Biochemist: What surface does the binder cover? The target is a DUF1349 domain-containing protein from Gammaproteobacteria: MINNLDNWTIQNENPEHWSFKNEVLTMQVQEGNIFGAGANDVKNIFIYPVDKPEYSAEVTINLDPNLSFEQAGLGIYWDNDNYIKISKEMFMGARSLVFVVEQNGQPDIKHRLLFGESTVSVKLERSDTKVRAYYRTQDNDTWQSIISTAALSGHEQGVMLYTFSGRIIVPNFAEFSEFELTDLN

The starting design is a 67-residue minibinder: MFFFDDDFFNDFVDFLLEILDEIFEKMFDRIEEYANKNGNEENFYKVESFFAPLYFKMRKAIRKLRQ

Predicted starting complex, target first:
């Protein structure tokens, strides 16, 4: 659970556009991008440092994305050109769960699931050389496997929570709750 | 100078952003329609992975012109 923010670092912080209350992190969606080489203008990226070899990270995300590429997500973060993420996202006219691996600034959309509900729980499981993604709905207590991919090499900074959109027309807000990091060894 | 004040110039920049957004939205819509019709999601993802970074870079460059 996110009990406080003491262990979190915030990259590109804009304190007027996030709040933490009653164990819920709320971020106003801002214009920005992390997708592609040299993309580095996402604001309020919350990073939880992890120095364990094997772990899982899970979070519940509430967002109704309405604009192309508007999203909120959970990721494993090496840097802005090297990450693995699962997002709740407006992907080309349809609300979706989207799994992306970016390696050396080359992004790769690995999988997309149509997903229309406002709330979803997502999990990234980090094993020695792999990352597995799961989702869970509020109606079904069982984690459902999405995809597995190779972990990236280099200095892994930790787990990220983020939101952004390609453009902003009306204010929108992402809520993150029930964050849990679990040591798998 | 044909761009005499900041309000006019910023309106022009916003117009360019609207054109860019419209062009790319139409392009992505047509690519998605083609992919759905032909059942070729993998090529759609590759096209998306190429053009989305281009769109964001162009948008950022134009947005930086605002005064």
């Amino acid at each position: 659970m996110i009990n406080n923010l003491d262990n979190w670092t915030i990259q590109n912080e804009n304190p007027e556009h996030w709040s933490f209350k009653n164990e819920v992190l709320t971020m106003q969606v801002q214009e920005g991008n992390i997708f592609g080489a040299g993309a580095n203008d996402v604001k309020n990226i919350f990073i939880y440092p992890v120095d364990k070899p094997e772990y899982s990270a899970e979070v519940t995300i509430n967002l109704d994305p309405n604009l192309s590429f508007e999203q909120a997500g959970l990721g494993i973060y090496w840097d802005n050109d090297n990450y693995i993420k699962i997002s709740k996202e407006m992907f080309m006219g349809a609300r979706s769960l989207v799994f992306v691996v970016e390696q050396n600034g080359q992004p790769d959309i690995k999988h997309r699931l149509l997903f229309g509900e406002s709330t979803v729980s997502v999990k990234l499981e980090r094993s020695d050389t792999k990352v597995r993604a799961y989702y869970r709905t509020q109606d079904n207590d069982t984690w459902q496997s999405i995809i597995s991919t190779a972990a990236l090499s280099g200095h892994e900074q930790g787990v990220m929570l983020y939101t952004f959109s390609g453009r902003i027309i009306v204010p929108n807000f992402a809520e993150f709750s029930e964050f849990e990091l679990t040591d798998l060894n | 100078m044909f761009f005499f004040d900041d309000d006019f110039f910023n309106d022009f920049v916003d117009f360019l952003l609207e054109i860019l957004d419209e062009i790319f939205e139409k392009m992505f819509d047509r690519i998605e329609e083609y992919a759905n019709k032909n059942g070729n999601e993998e090529n759609f993802y590759k096209v998306e992975s190429f053009f989305a970074p281009l769109y964001f870079k162009m948008r950022k460059a134009i947005r930086k012109l605002r005064q």

Structural biologist: Two binder helices cover a hydrophobic patch formed by the target's Phe69, Phe91 and Ile109 on strands and Phe35 and Met92 in loops. The target's Glu31, Asp41, Arg112 and Arg167 add charge around it. Every structure and outcome here is computed, not measured, and real binding may differ.

Biochemist: Call the best design so far the parent. Do the binder changes Phe28→Leu, Tyr45→Leu, Tyr55→Trp and Arg63→Lys give better affinity?

Structural biologist: No, predicted affinity is about equal, so the parent stays. Leu28 loses the target's Phe69, Leu45 trades its Arg112 for His111, and Trp55 adds its Gly166. Lys63 preserves the salt bridge to its Glu31. Gains and losses may cancel.

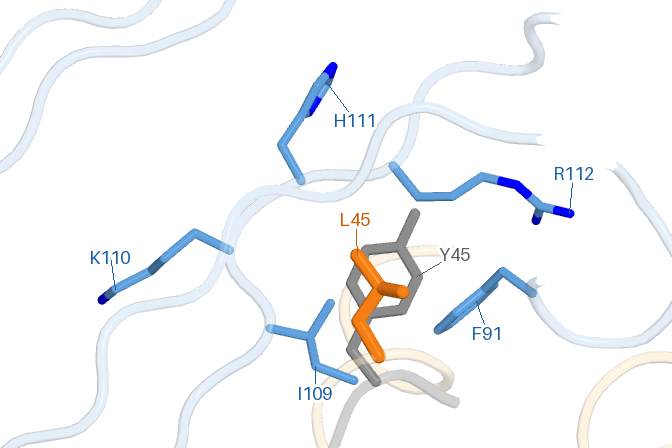
Tyr45→Leu beside the target's Phe91, Ile109, His111 and Arg112, with the old side chain gray, the new one orange and target residues blue. Dashes in these pictures mark polar contacts in a single prediction; the discussion ignores those that don't recur across predictions.

Biochemist: Would Ala52→Gly, Phe56→Trp and Lys60→Phe be a step backward?

Structural biologist: Yes, predicted binding worsens greatly, and no reliable complex emerges. In the parent, Ala52 touches the target's Phe35 and Phe69, while Phe56 lies against its Asn33, Phe69 and Gly166. Glycine may loosen the helix or tryptophan crowd the site. Lys60 only grazes the target.

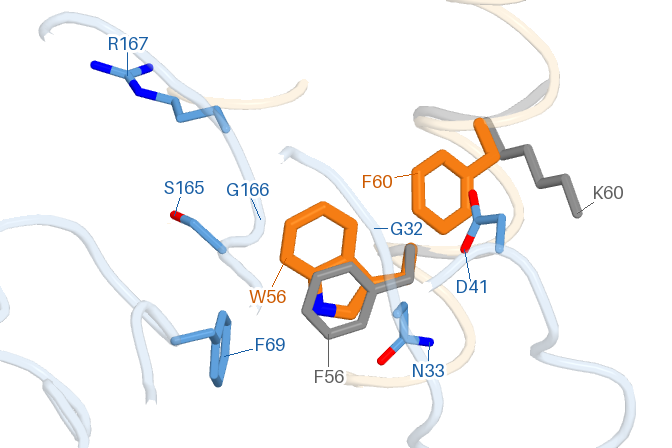
Phe56→Trp and Lys60→Phe, overlaid on the parent's pose, near the target's Asn33, Asp41, Phe69 and Gly166.

Biochemist: Does the variant with Asp21→Arg, Phe56→Arg and Arg63→Lys enhance binding?

Structural biologist: No, it sharply reduces predicted binding and leaves the placement uncertain. Asp21 pairs with the target's Arg167, so arginine there could turn attraction into repulsion. Position 56 also exchanges a ring for a charge, and the effects cannot be separated.

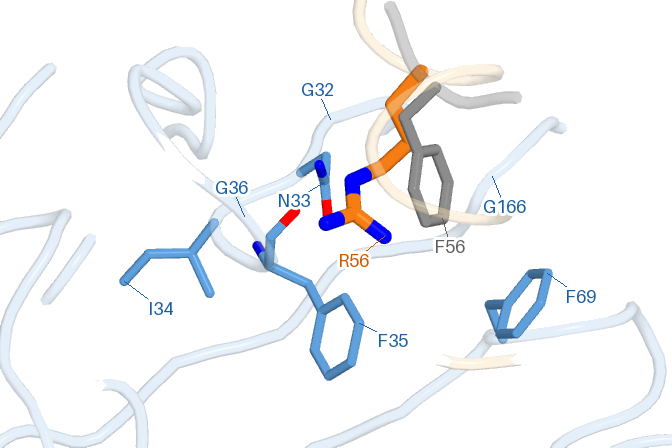
Phe56→Arg, superimposed on the parent's pose, near the target's Asn33, Phe35, Phe69 and Gly166.

Biochemist: Do Glu32→Arg, Arg59→Phe and Arg63→Asn do anything to binding at all?

Structural biologist: Yes, they are predicted to weaken it, with no dependable docking. The parent's Arg59 and Arg63 both pair with the target's Glu31, which neutral replacements cannot do by charge. That is a plausible cause, though position 32, beside the target's Met92, reverses charge too.

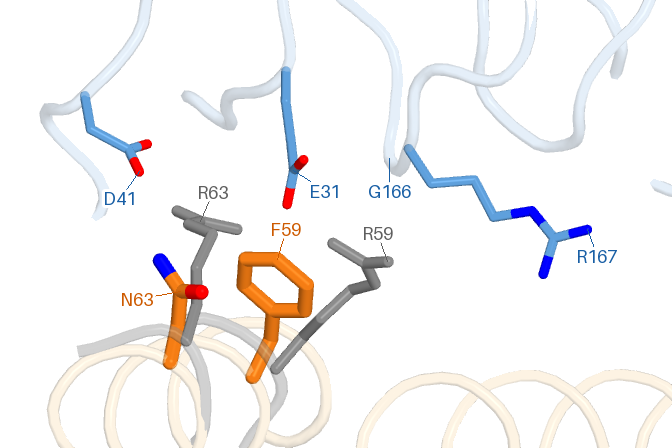
Arg59→Phe and Arg63→Asn, placed on the parent's pose, near the target's Glu31, Asp41 and Arg167.

Biochemist: Does Phe56→Ser alone give better affinity?

Structural biologist: No, predicted affinity is far poorer, and the binder finds no clear position. This parent apparently depends on the ring resting against the target's Asn33, Phe69 and Gly166, a space serine cannot fill.

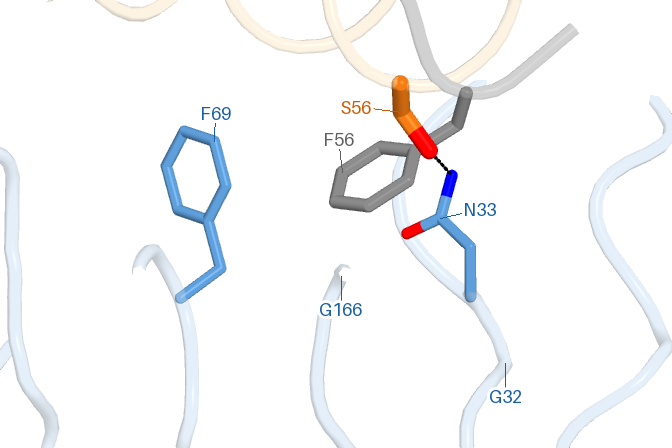
Phe56→Ser beside the target's Gly32, Asn33, Phe69 and Gly166.

Biochemist: Would Ala52→Tyr, Tyr55→Trp and Arg59→Lys set the binder back?

Structural biologist: Yes, predicted binding falls steeply, without a trustworthy pose. Trp55 was tolerated earlier, which points toward the others. Tyrosine may be too bulky between the target's Phe35 and Phe69, and lysine may not reproduce Arg59's hydrogen bond to the target's Gly166 backbone.

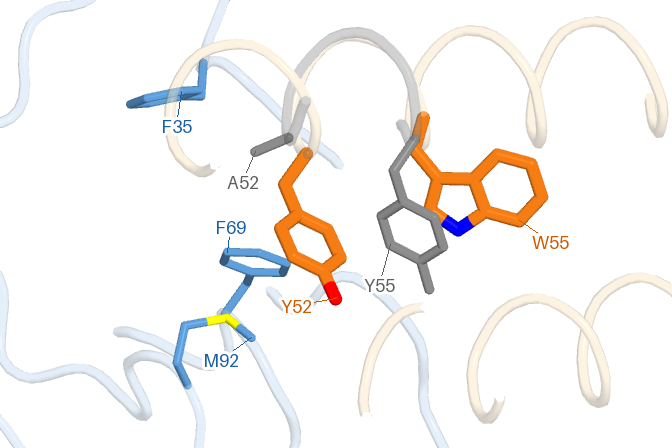
Ala52→Tyr and Tyr55→Trp, overlaid on the parent's pose, near the target's Phe35, Phe69 and Met92.

Biochemist: Do Glu32→Asp, Phe56→His, Arg59→Gln and Arg63→Tyr enhance binding?

Structural biologist: No, they are expected to reduce it greatly, and the arrangement is unresolved. Both arginines facing the target's Glu31 disappear, while a more polar ring replaces Phe56. Either loss could contribute.

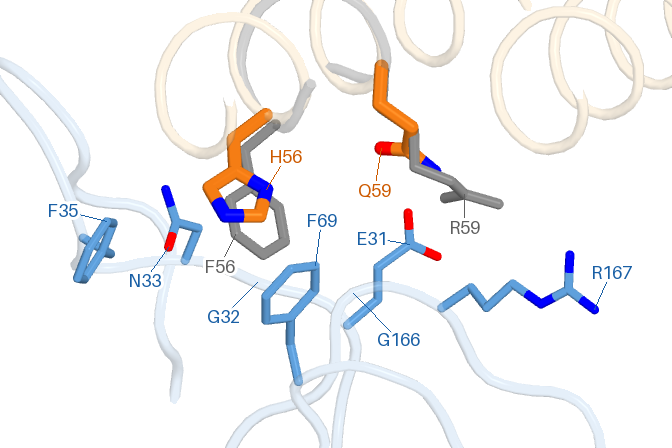
Phe56→His and Arg59→Gln, superimposed on the parent's pose, near the target's Glu31, Asn33, Phe69 and Arg167.

Biochemist: Does Glu48→Met affect binding?

Structural biologist: Yes, it strengthens predicted binding, and this becomes the parent. Glu48, on the second helix, holds a charge against the target's Phe69, Phe91, Met92 and Ile109. Methionine keeps all but Ile109 and probably avoids the cost of stripping water from a carboxylate. The binder's Ser49 also gains a hydrogen bond to the target's Ile109 backbone.

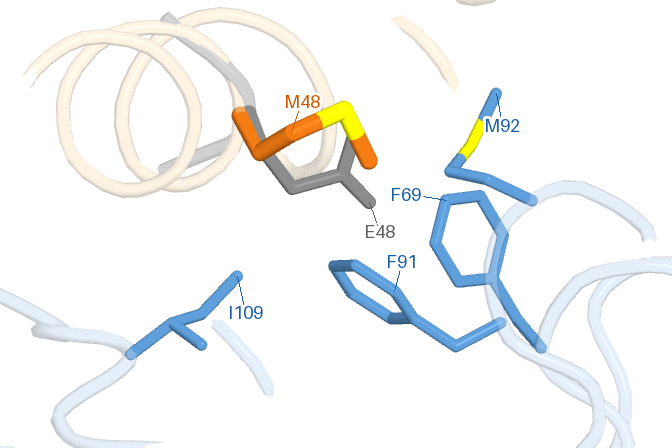
Glu48→Met among the target's Phe69, Phe91, Met92 and Ile109.

Biochemist: Do Met27→Ile, Glu32→Ala, Ser49→Ala and Ala52→Gln improve affinity over that parent?

Structural biologist: Yes, predicted affinity is better, and all are carried forward. Gln52 spans the target's Phe35 and Phe69, where Ala52 had come to touch only Phe35. Ala49 trades the backbone hydrogen bond for contact with Phe35. Ala32 meets the target's Met92, and the binder's Glu41 takes over the salt bridge to its Arg112 from Glu32. Position 27 makes no lasting contact. Closer packing may help, but no change is isolated.

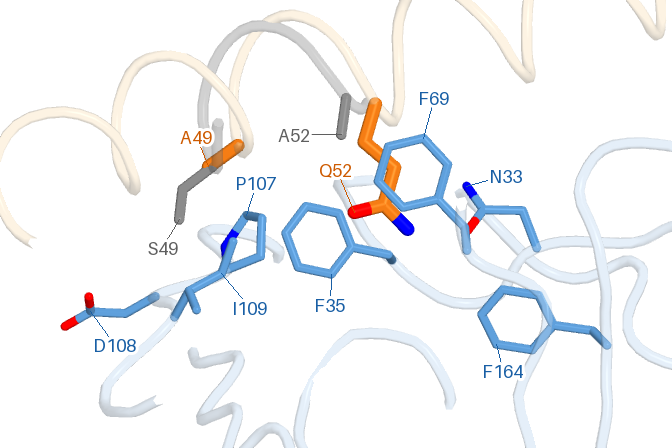
Ser49→Ala and Ala52→Gln near the target's Phe35, Phe69 and Ile109.

Biochemist: Would Gln52→Ile, Tyr55→Gln, Phe56→Arg and Arg59→Tyr be a step backward?

Structural biologist: Yes, modelled binding worsens. Ile52 keeps glutamine's partners, and position 55 hardly participates either way. Arg56 hydrogen-bonds to the target's Gly166 backbone but loses its Phe69 and Phe164, while Tyr59 offers its Glu31 a hydrogen bond in place of a salt bridge. Those look like unfavorable trades.

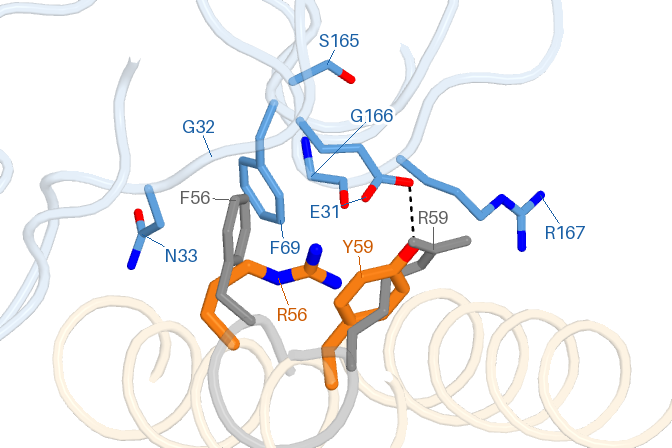
Phe56→Arg and Arg59→Tyr near the target's Glu31, Asn33, Phe69 and Gly166.

Biochemist: Does the variant with Phe44→Thr, Lys60→Met and Arg63→Glu enhance binding?

Structural biologist: No, it reduces predicted binding. Thr44 contacts the target's Met92, but Met60 loses the salt bridge to its Asp41. Glu63 gives up pairing with its Glu31 and Asp41 and puts a negative charge beside Glu31. This acidic edge seems to prefer positive partners.

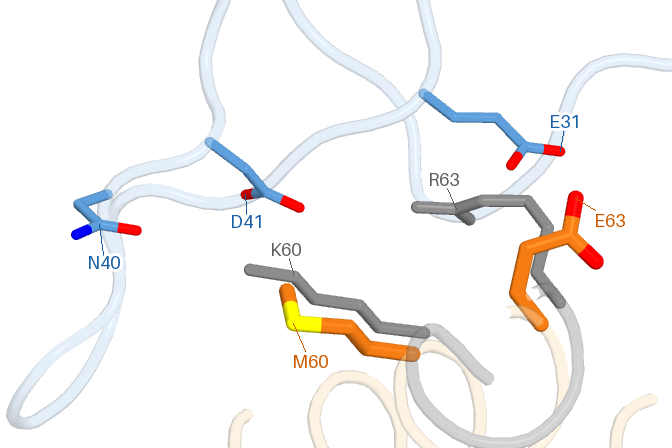
Lys60→Met and Arg63→Glu beside the target's Glu31, Asn40 and Asp41.

Biochemist: Do Glu41→Ile, Tyr45→Gln, Ala49→Val and Arg59→Asn alter binding?

Structural biologist: Yes, the prediction is much weaker binding, with no convincing complex. The charges pairing with the target's Arg112 and Glu31 are removed, and polar glutamine replaces a ring lying on its Phe91 and Ile109. Valine might also crowd its Phe35.

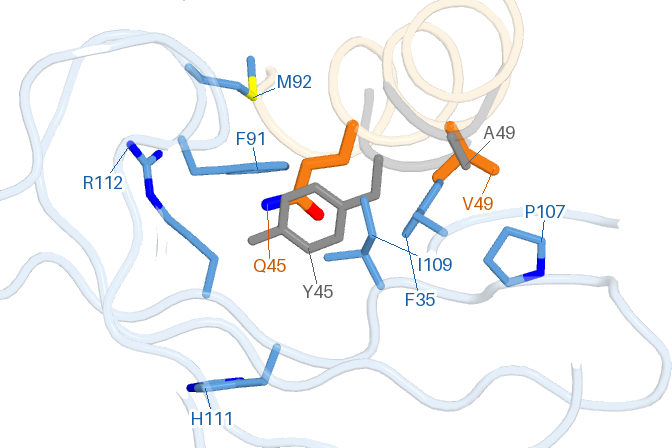
Tyr45→Gln and Ala49→Val near the target's Phe35, Phe91, Ile109 and Arg112.

Biochemist: Do Tyr45→Leu, Pro53→Ala and Phe56→Gly give better affinity than the parent has?

Structural biologist: Yes, predicted affinity improves, making this the new parent. Leu45 retains the target's Phe91, Ile109 and His111 but loses its Met92 and Arg112. Ala53 still touches the target's Phe35, and Gly56 merely brushes its Asn33. The binder's Ala49 newly reaches Ile109.

The contacts do not explain the gain, especially given Ser56 earlier. Removing proline may regularize the helix, and Met48 and Gln52 may make the ring dispensable, but neither idea is tested separately.

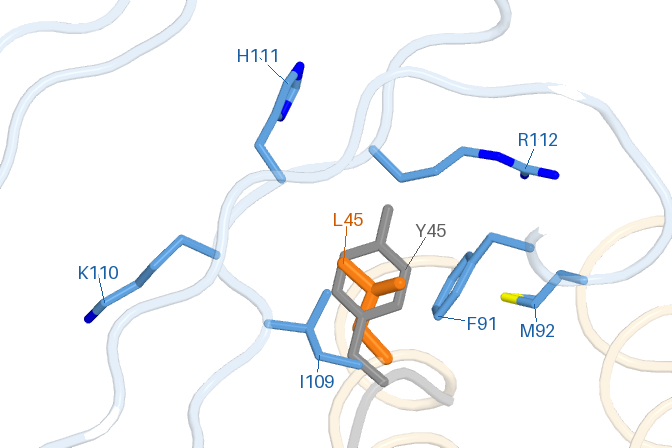
Tyr45→Leu beside the target's Phe91, Met92, Ile109 and His111.

Biochemist: Would Glu22→Ala, Lys26→Pro and Leu45→Phe be a step backward?

Structural biologist: No, in the prediction it is more like standing still, and the parent stays. Positions 22 and 26, on the first helix, have no persistent target contact. Phe45 adds the target's Met92 and Arg112 without evident benefit, though proline could mask a gain by straining the helix.

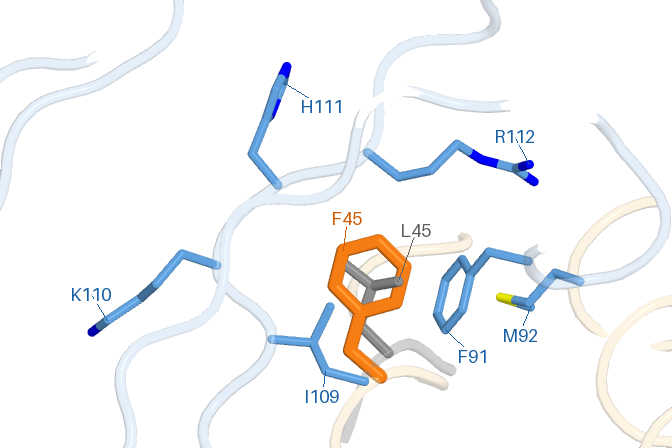
Leu45→Phe near the target's Phe91, Met92, Ile109 and Arg112.

Biochemist: Does Leu45→Phe by itself enhance binding?

Structural biologist: No, predicted binding is essentially unaltered, which argues against a masked gain. The ring adds the target's Met92, but leucine already covers its Phe91, Ile109 and His111, apparently well enough. Leucine stays.

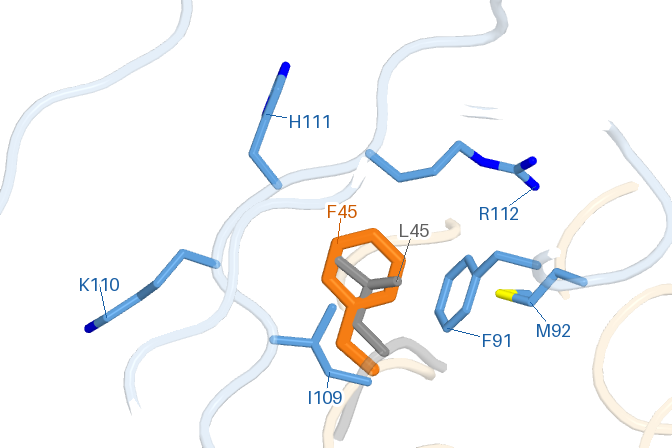
Leu45→Phe against the target's Phe91, Met92, Ile109 and His111.

Biochemist: Which design comes out best?

Structural biologist: The parent carrying Met27→Ile, Glu32→Ala, Tyr45→Leu, Glu48→Met, Ser49→Ala, Ala52→Gln, Pro53→Ala and Phe56→Gly. It has a confidently modelled interface and far better predicted binding than the start: MFFFDDDFFNDFVDFLLEILDEIFEKIFDRIAEYANKNGNEENFLKVMAFFQALYGKMRKAIRKLRQ

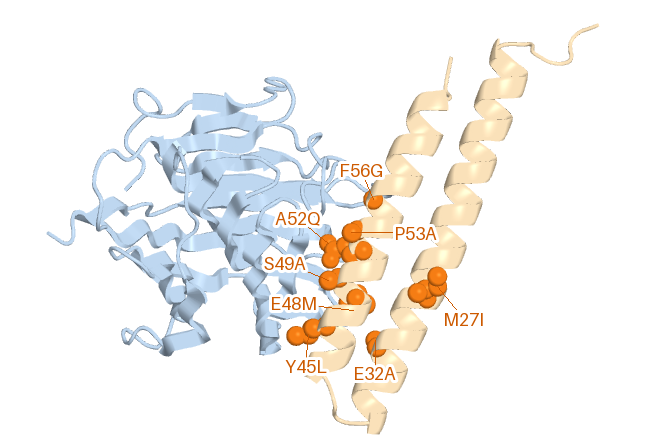
The whole final complex, with the target pale blue, the binder pale orange and side chains that differ from the start as orange spheres.

Biochemist: What does this target want from a binder?

Structural biologist: The predictions favor a hydrophobic center with complementary charges around it. The clearest case is methionine over glutamate at binder position 48, against the target's Phe69, Phe91 and Met92. Leucine or phenylalanine serves at 45, and Ala49, Gln52 and Ala53 cover the target's Phe35.

At the rim, the favored design pairs Glu25 with the target's Arg167, Glu41 with its Arg112, and Arg59 and Arg63 with its Glu31. Variants that strip those arginines of positive charge, set like charges together or put tyrosine at 52 fare poorly, though always alongside other changes. Position 56 depends on context: the starting design appears to need its ring, whereas the final one accommodates glycine.